# Nanobody replacements against a DUF6794 domain-containing protein

A tryptophan in a loop was the most distinctive residue of this site on a DUF6794 domain-containing protein from Desulfobacterales. The site also included helical leucines and an acidic loop containing a proline.

Target sequence, possibly one domain of the protein: MIPKSIGIELPLTIDEAVTTILNDLPLLDRTRLSAMGSDELYLIDREIGSQIAKDFRLWNGNDILLSDCLVAAQKFDEPTDPTFVIIHAVWQKLQDTHVLRLVKS

Starting nanobody: QVQLVQSGGGLVQAGGSLRLSCAASVRFVSPNIMGWYRQAPGKQRELVADIISSGITVYADSGKGRFTISRDNAKNTVYLQMNRLKPEDTAVYYCHAFVASEEREYAWGQGTQVTVSS

This is the structural model for those sequences.
């Protein structure tokens, strides 16, 4: 079960949401997520996306975070679920801080 | 299931204006996000603008300052006002909507051709 929100502060930016997930998500296996390709992230969104949206009130008043997600979604060619945007950002953070990278064959 | 019906579009001279409309057929819940994408021949589909139900808007750079998105939540209809049109705006314009239910329903309109002649 994904932990409840950590107190009274909702993330208002993707960076804050990423920090909250990484600090407060014992059910999220960072090693597993870090090893996934970007084309597999829809599986994570399917597993925990609804809970993320609920915890961050993405559809229930947190328009600031939602707006930040819509701005970031422009980098995708298709309409992209705001929860996927957040999960992709978590994944990217792990790529940026993880020394191992996919080696071009 | 959300269905989107587009209207507007057509042929216009450079410098002209067009207004696109897109009505959502929903039963109980207004779409959380409505907006517009476009696709020119040989190019990938790209965002034009999004608007959330609260009225907050996001614009892509290509139409910023010339295009205005708005919505009428009572009618579940989104509008795109396009002013000072350029030949580079020639594309098929697609309305889209997102309803945030457990099923996370996406919908696309049928597309409408906008052609801007010099």
């Amino acid at each position: 079960m994904i932990p409840k929100s950590i107190g009274i502060e909702l993330p208002l930016t993707i960076d804050e949401a990423v920090t909250t997930i990484l600090n407060d998500l014992p059910l999220l296996d960072r090693t597993r997520l870090s090893a996934m390709g970007s084309d597999e992230l829809y599986l994570i969104d399917r597993e925990i996306g609804s809970q993320i949206a609920k915890d961050f009130r993405l559809w229930n008043g947190n328009d600031i975070l939602l707006s930040d997600c819509l701005v970031a979604a422009q980098k995708f060619d298709e309409p992209t679920d705001p929860t996927f945007v957040i999960i992709h950002a978590v994944w990217q953070k792990l790529q940026d801080t993880h020394v191992l990278r996919l080696v071009k064959s | 299931q959300v269905q989107l019906v587009q209207s507007g579009g057509g042929l216009v001279q450079a410098g002209g204006s067009l207004r696109l409309s897109c009505a959502a057929s929903v039963r109980f819940v207004s779409p959380n996000i409505m907006g517009w994408y476009r696709q020119a021949p040989g190019k990938q589909r790209e965002l034009v603008a999004d608007i959330i139900s609260s009225g907050i808007t996001v614009y892509a750079d290509s139409g910023k300052g010339r295009f205005t998105i708005s919505r009428d939540n009572a009618k579940n209809t989104v509008y795109l006002q396009m002013n000072r049109l350029k030949p580079e705006d020639t594309a098929v314009y697609y309305c889209h909507a997102f309803v945030a239910s457990e099923e996370r329903e996406y919908a696309w309109g049928q597309g409408t051709q906008v052609t801007v002649s010099s």

All structures and effects on binding described here were computed, not measured. Numbering runs sequentially along each chain and follows no antibody convention.

At the start, binder N32, I33, F98 and A100 surrounded that tryptophan, W59. Binder I33, I52 and V58 lay against target L70, while binder Y37, Y106 and W108 met target P79. Binder R104 formed salt bridges with target D45 and D81. Each trial was built on and compared with the incumbent, the best design up to then.

## Trial 1: D50W/H96L

D50W/H96L was predicted to bind worse. In CDR2, tryptophan rested on target L70, which the aspartate had only grazed, and binder V58 gained target S67. Position 96 in CDR3 made no steady contact either way. The added contacts did not explain the setback.

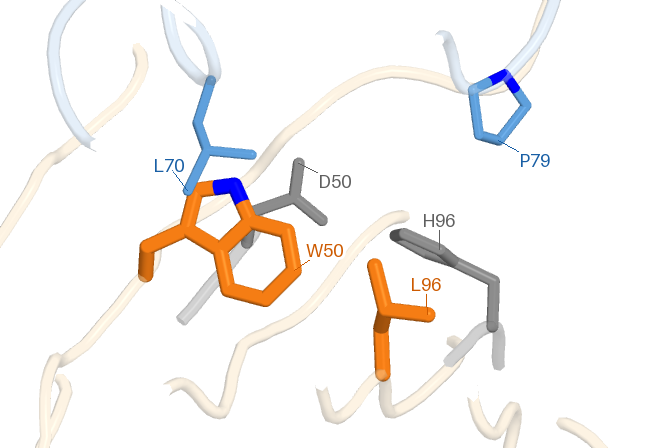
D50W/H96L beside target L70 and P79, with old side chains gray, new ones orange and target residues blue. Here and below, any dashes link polar atoms that lie close in one sampled model; the text follows the consensus of the predictions, so the two can differ.

## Trial 2: R104I

R104I came out about level in the prediction and was not kept. The CDR3 arginine's salt bridges and its hydrogen bonds to target S50 and T83 gave way to isoleucine against target W59. Binder N32 also gained a hydrogen bond to the W59 backbone, and binder I33 reached target L66. These gains may have offset the lost polar contacts.

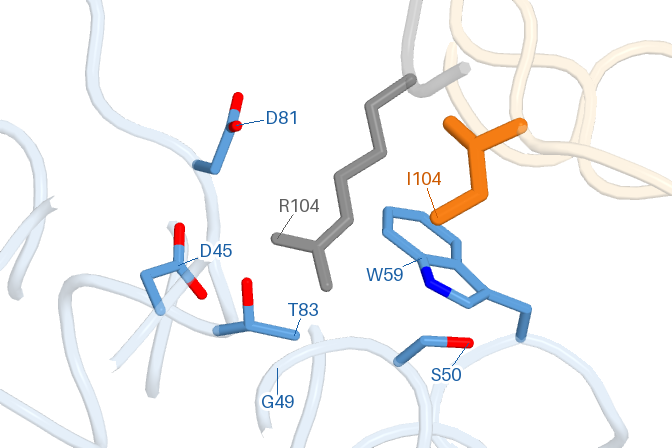
R104I with target D45, S50, W59, D81 and T83.

## Trial 3: I33T

I33T was predicted to destabilize the complex. The CDR1 isoleucine had spanned target W59 and L70, and the variant could not be placed reliably. A smaller, more polar threonine probably suited those hydrophobic neighbors less well.

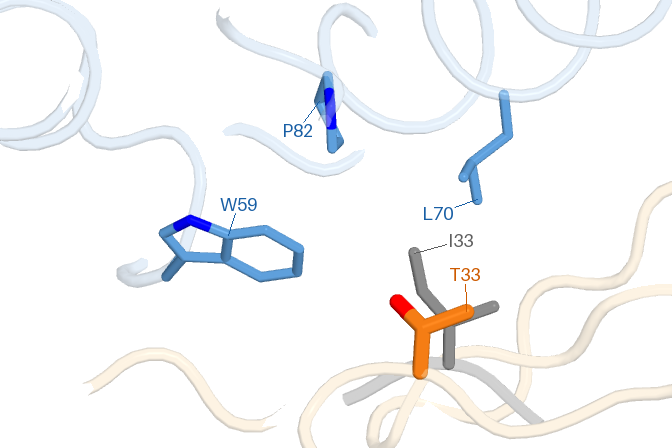
I33T near target W59, L70 and P82.

## Trial 4: N32V/I52Y

N32V/I52Y fell far behind in the prediction. N32 in CDR1 had touched target W59, and I52 in CDR2 had rested on target L66 and L70. With no dependable model of the variant, this trial alone could not separate the two replacements.

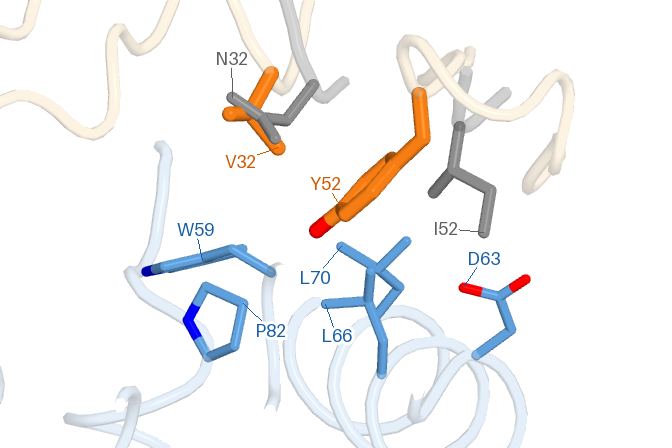
N32V/I52Y with target W59, D63, L66 and L70.

## Trial 5: I52Y

I52Y alone was predicted to bind far worse, so it did not need N32V to do harm. Its binding geometry was uncertain, but the aromatic ring may have been too bulky for the space beside target L66 and L70.

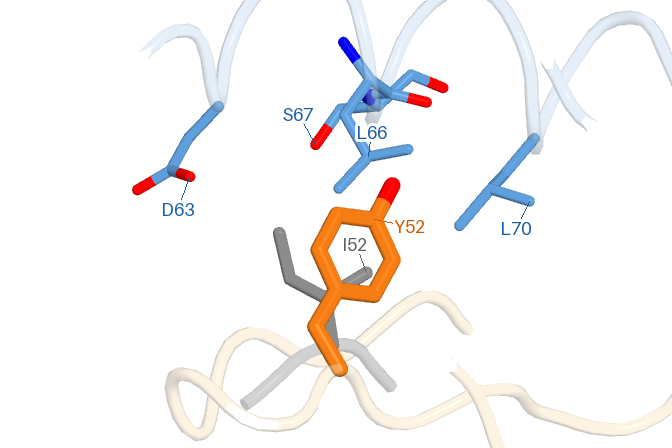
I52Y beside target D63, L66, S67 and L70.

## Trial 6: I52R/Y106E

The prediction put I52R/Y106E far behind, without a trustworthy pose. Both replacements brought charge to nonpolar contacts: binder I52 had met target L66 and L70, and Y106 in CDR3 had met target P79. Burying a charge is costly, and either could have been responsible.

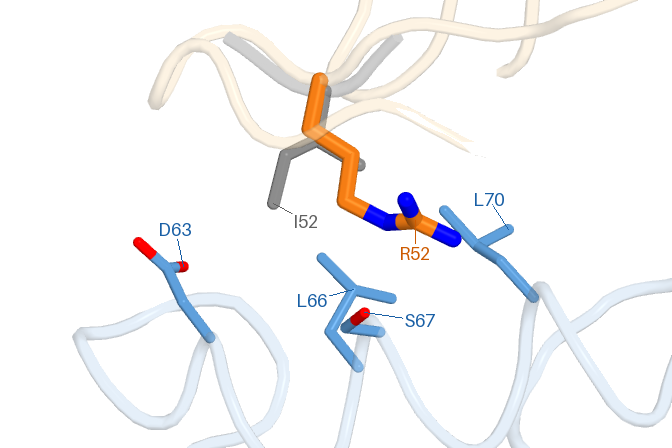
I52R, laid onto the earlier design's pose, near target D63, L66, S67 and L70.

## Trial 7: A100V/S101D

A100V/S101D was predicted to stabilize the complex and became the incumbent. In CDR3, valine kept alanine's contact with target W59, while neither residue at 101 steadily touched the target. Elsewhere, binder I33 gained target L66 and binder F98 gained target P82. The interface may have settled more closely, though neither replacement could be credited alone.

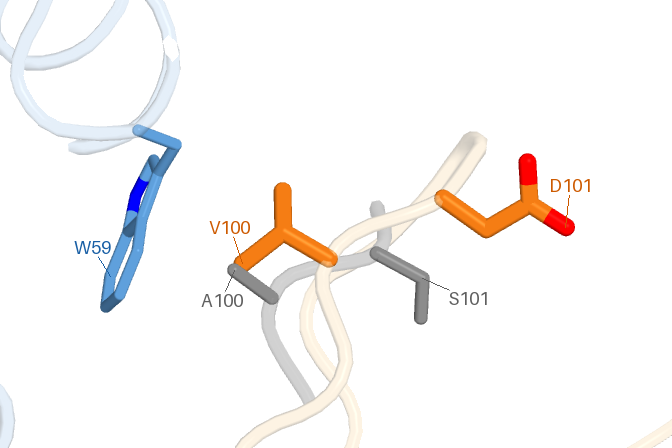
A100V/S101D with target W59.

## Trial 8: V100I/R104D

V100I/R104D was predicted to destabilize the complex greatly, and no reliable structure emerged. Binder V100 had touched target W59, and binder R104 had paired with target D45 and D81. An aspartate would plausibly repel those acids, although the larger side chain at 100 may also have contributed.

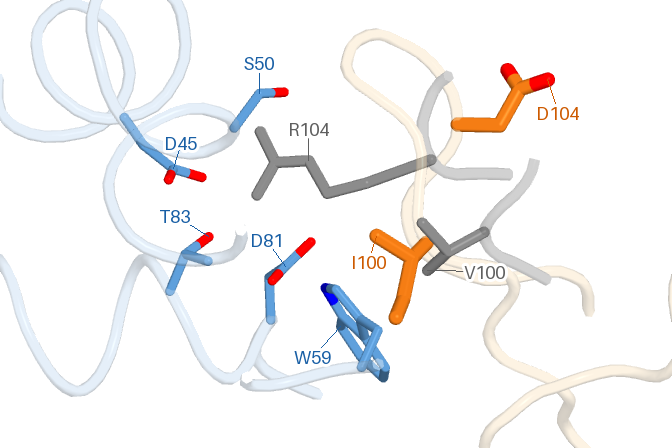
V100I/R104D, laid onto the earlier design's pose, with target D45, W59 and D81.

## Trial 9: F28L

F28L came out far behind in the prediction. Neither side chain at this CDR1 position held a steady target contact. Binder P31 and Y37 gained target W59 and E78, respectively, but binder N32 left W59, I33 left target L66, and S54 lost its hydrogen bond to target D63. The effect was presumably indirect, perhaps through loop shape in this particular sequence.

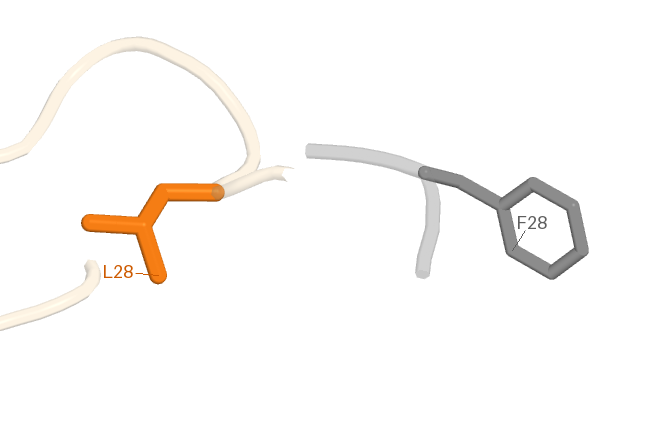
F28L, with the old binder laid onto the new pose and no target residue close enough to draw.

## Trial 10: I52V

I52V was predicted to bind better and was carried forward. Isoleucine had touched target D63, L66, S67 and L70, whereas valine touched only L66. Binder P31, Y37 and H96 gained target W59, E78 and P79, respectively, while binder N32 lost W59 and I33 lost both target leucines. Trimming a carbon while keeping the beta branch, a fork next to the backbone, may have let the nanobody seat more favorably.

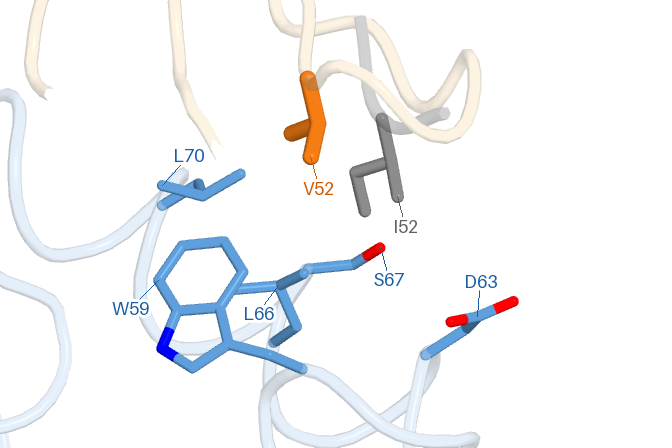
I52V with target W59, D63, L66, S67 and L70.

## Trial 11: I56H/H96L

Predicted binding was far worse with I56H/H96L. In CDR2, position 56 traded contact with target D63 for packing and a hydrogen bond with target S67. Leucine at 96 still met target P79, but binder P31 and Y37 lost their recent gains as N32 and I33 picked up target W59 and P82. The new hydrogen bond evidently did not compensate, and the cost could have come from either replacement.

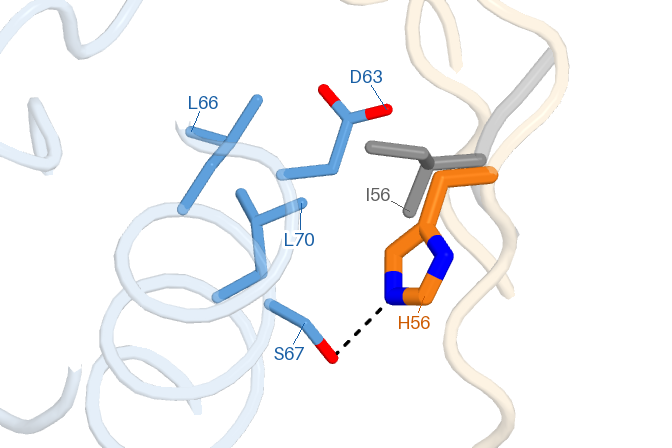
I56H near target D63, L66, S67 and L70.

## Trial 12: P31L/V100L

P31L/V100L was predicted to destabilize the complex severely. Leucine at 31 in CDR1 lost the proline's contact with target W59, while leucine at 100 still reached it. Losing proline's rigidity or adding bulk beside the tryptophan could each have mattered.

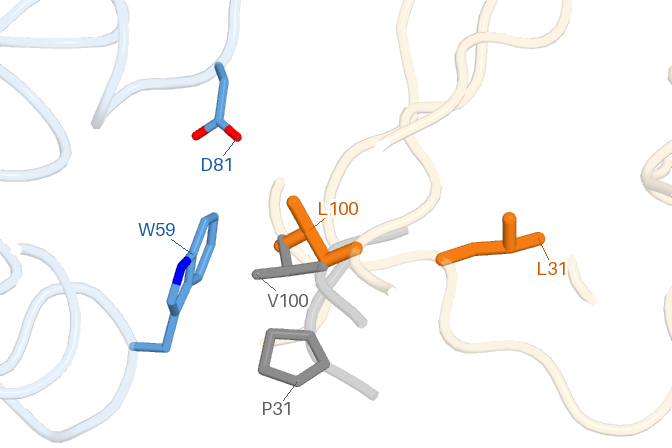
P31L/V100L with target W59 and D81.

## Trial 13: F28L/V100A

F28L/V100A came out ahead in the prediction and became the incumbent. Binder L28 made no steady target contact, the restored A100 still touched target W59, and binder F98 regained that tryptophan, perhaps because alanine left it room. F28L had fared badly alongside I52 and V100, so its effect appeared to depend on the surrounding sequence.

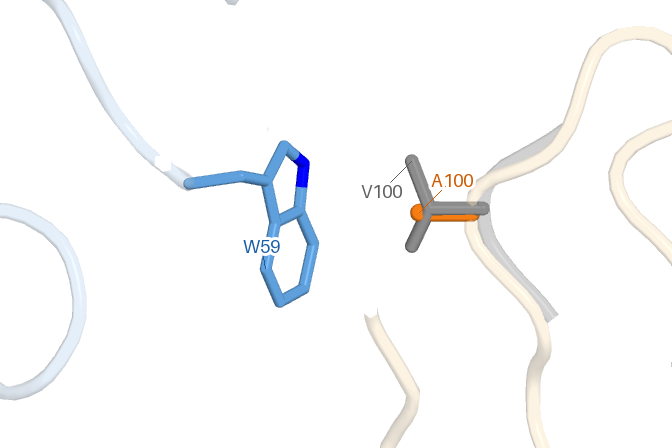
V100A beside target W59.

## Trial 14: I56N

I56N was predicted to bind far worse. Isoleucine had lain against target D63, whereas asparagine only brushed D63 and S67. As with histidine, a polar side chain seemed a poor substitute for aliphatic packing here, despite the polar neighbors.

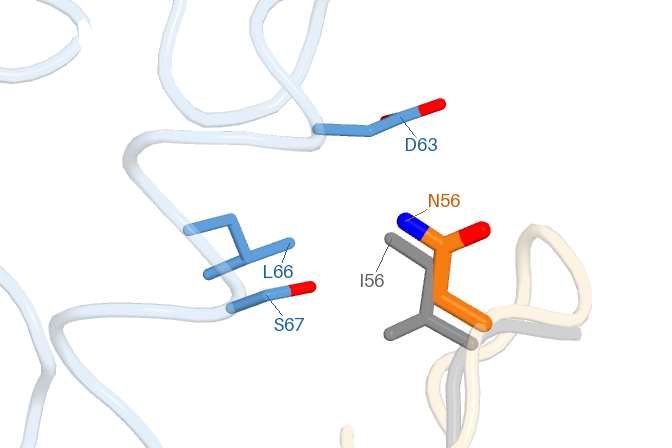
I56N near target D63, L66 and S67.

## Trial 15: V52L/V58M

V52L/V58M trailed the incumbent by a wide margin in the prediction. In CDR2, V52 had met target L66 and V58 had covered target L70 and V71. Longer side chains may have crowded this helix, but the model was too uncertain to show it.

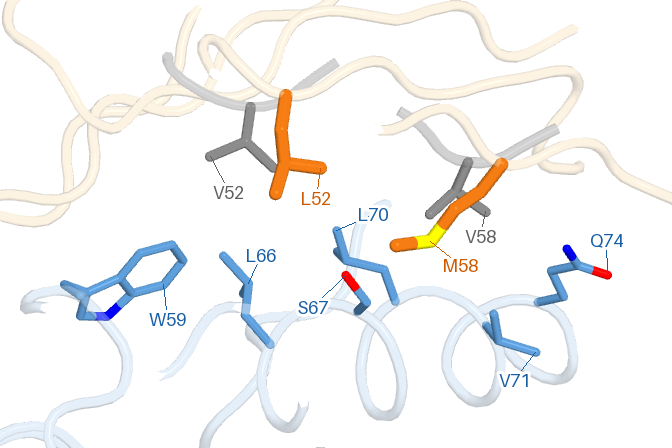
V52L/V58M with target L66, S67, L70 and V71.

## Trial 16: V52L

V52L by itself was predicted to destabilize the complex greatly, again with no dependable pose. Leucine is as large as the tolerated isoleucine but branches farther from the backbone, suggesting that shape mattered as well as size beside target L66.

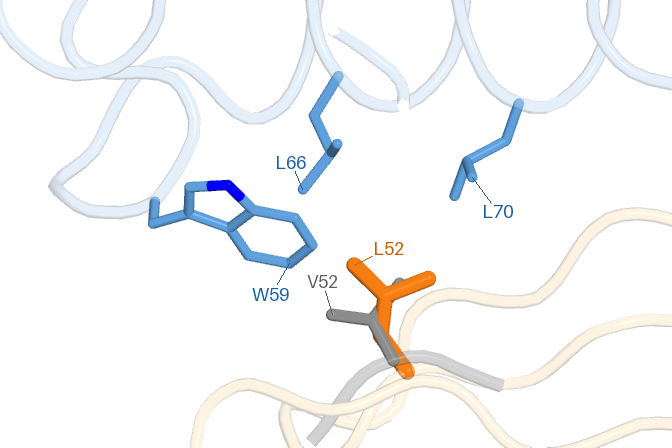
V52L near target W59, L66 and L70.

## Trial 17: Y106V

With Y106V, the nanobody was predicted to bind worse. Valine kept contact with target P79 but lacked tyrosine's hydrogen bond to the target D81 backbone. Binder F98 also left target W59, and binder R104 lost its hydrogen bond to the target D45 backbone. Tyrosine's reach and hydroxyl probably offered more than nonpolar contact alone.

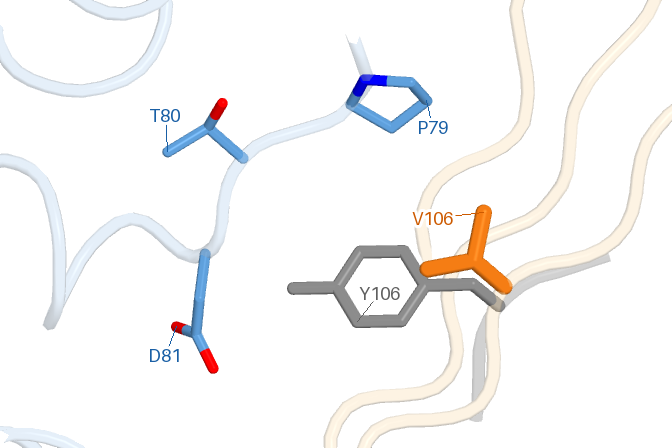
Y106V beside target P79, T80 and D81.

## The final design

The best design came from trial 13 and differed from the start by F28L/I52V/S101D. It was predicted to bind far better than the starting nanobody, with a confidently modelled interface.

Final sequence: QVQLVQSGGGLVQAGGSLRLSCAASVRLVSPNIMGWYRQAPGKQRELVADIVSSGITVYADSGKGRFTISRDNAKNTVYLQMNRLKPEDTAVYYCHAFVADEEREYAWGQGTQVTVSS

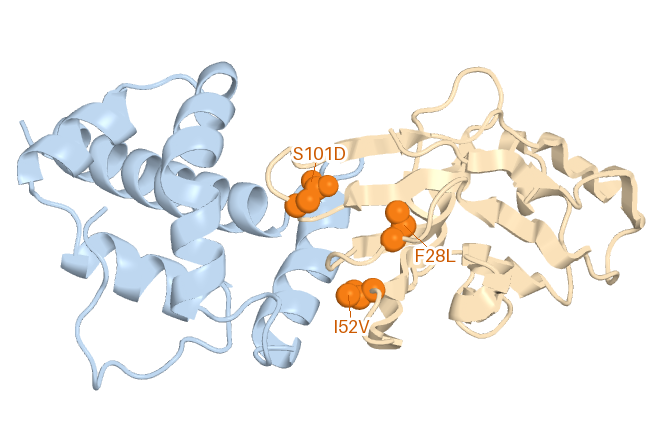
The whole final complex, with the target pale blue, the binder pale orange and side chains that differ from the start as orange spheres.

## What this target wants from a binder

The predictions favored close nonpolar packing edged by polar bonds. Binder P31, I33, F98 and a small A100 enclosed target W59. Along the target helix from D63 to V71, the preferred binder residues were a compact, beta-branched V52 and an aliphatic I56, with V58 beside them.

Binder Y37, H96, Y106 and W108 surrounded target P79, and both tyrosines hydrogen-bonded to the nearby target backbone. Binder R104 paired with target D45 and D81, although isoleucine did about as well in the starting design.

The predictions disfavored leucine or tyrosine at binder position 52, polar replacements at 33 and 56, and valine at 106. Charge at 52 or 106, an acid at 104 and leucine at 31, 96 or 100 were also suspect, but were tested only in paired replacements. Position 28 made no steady target contact and was best judged in the context of the whole sequence.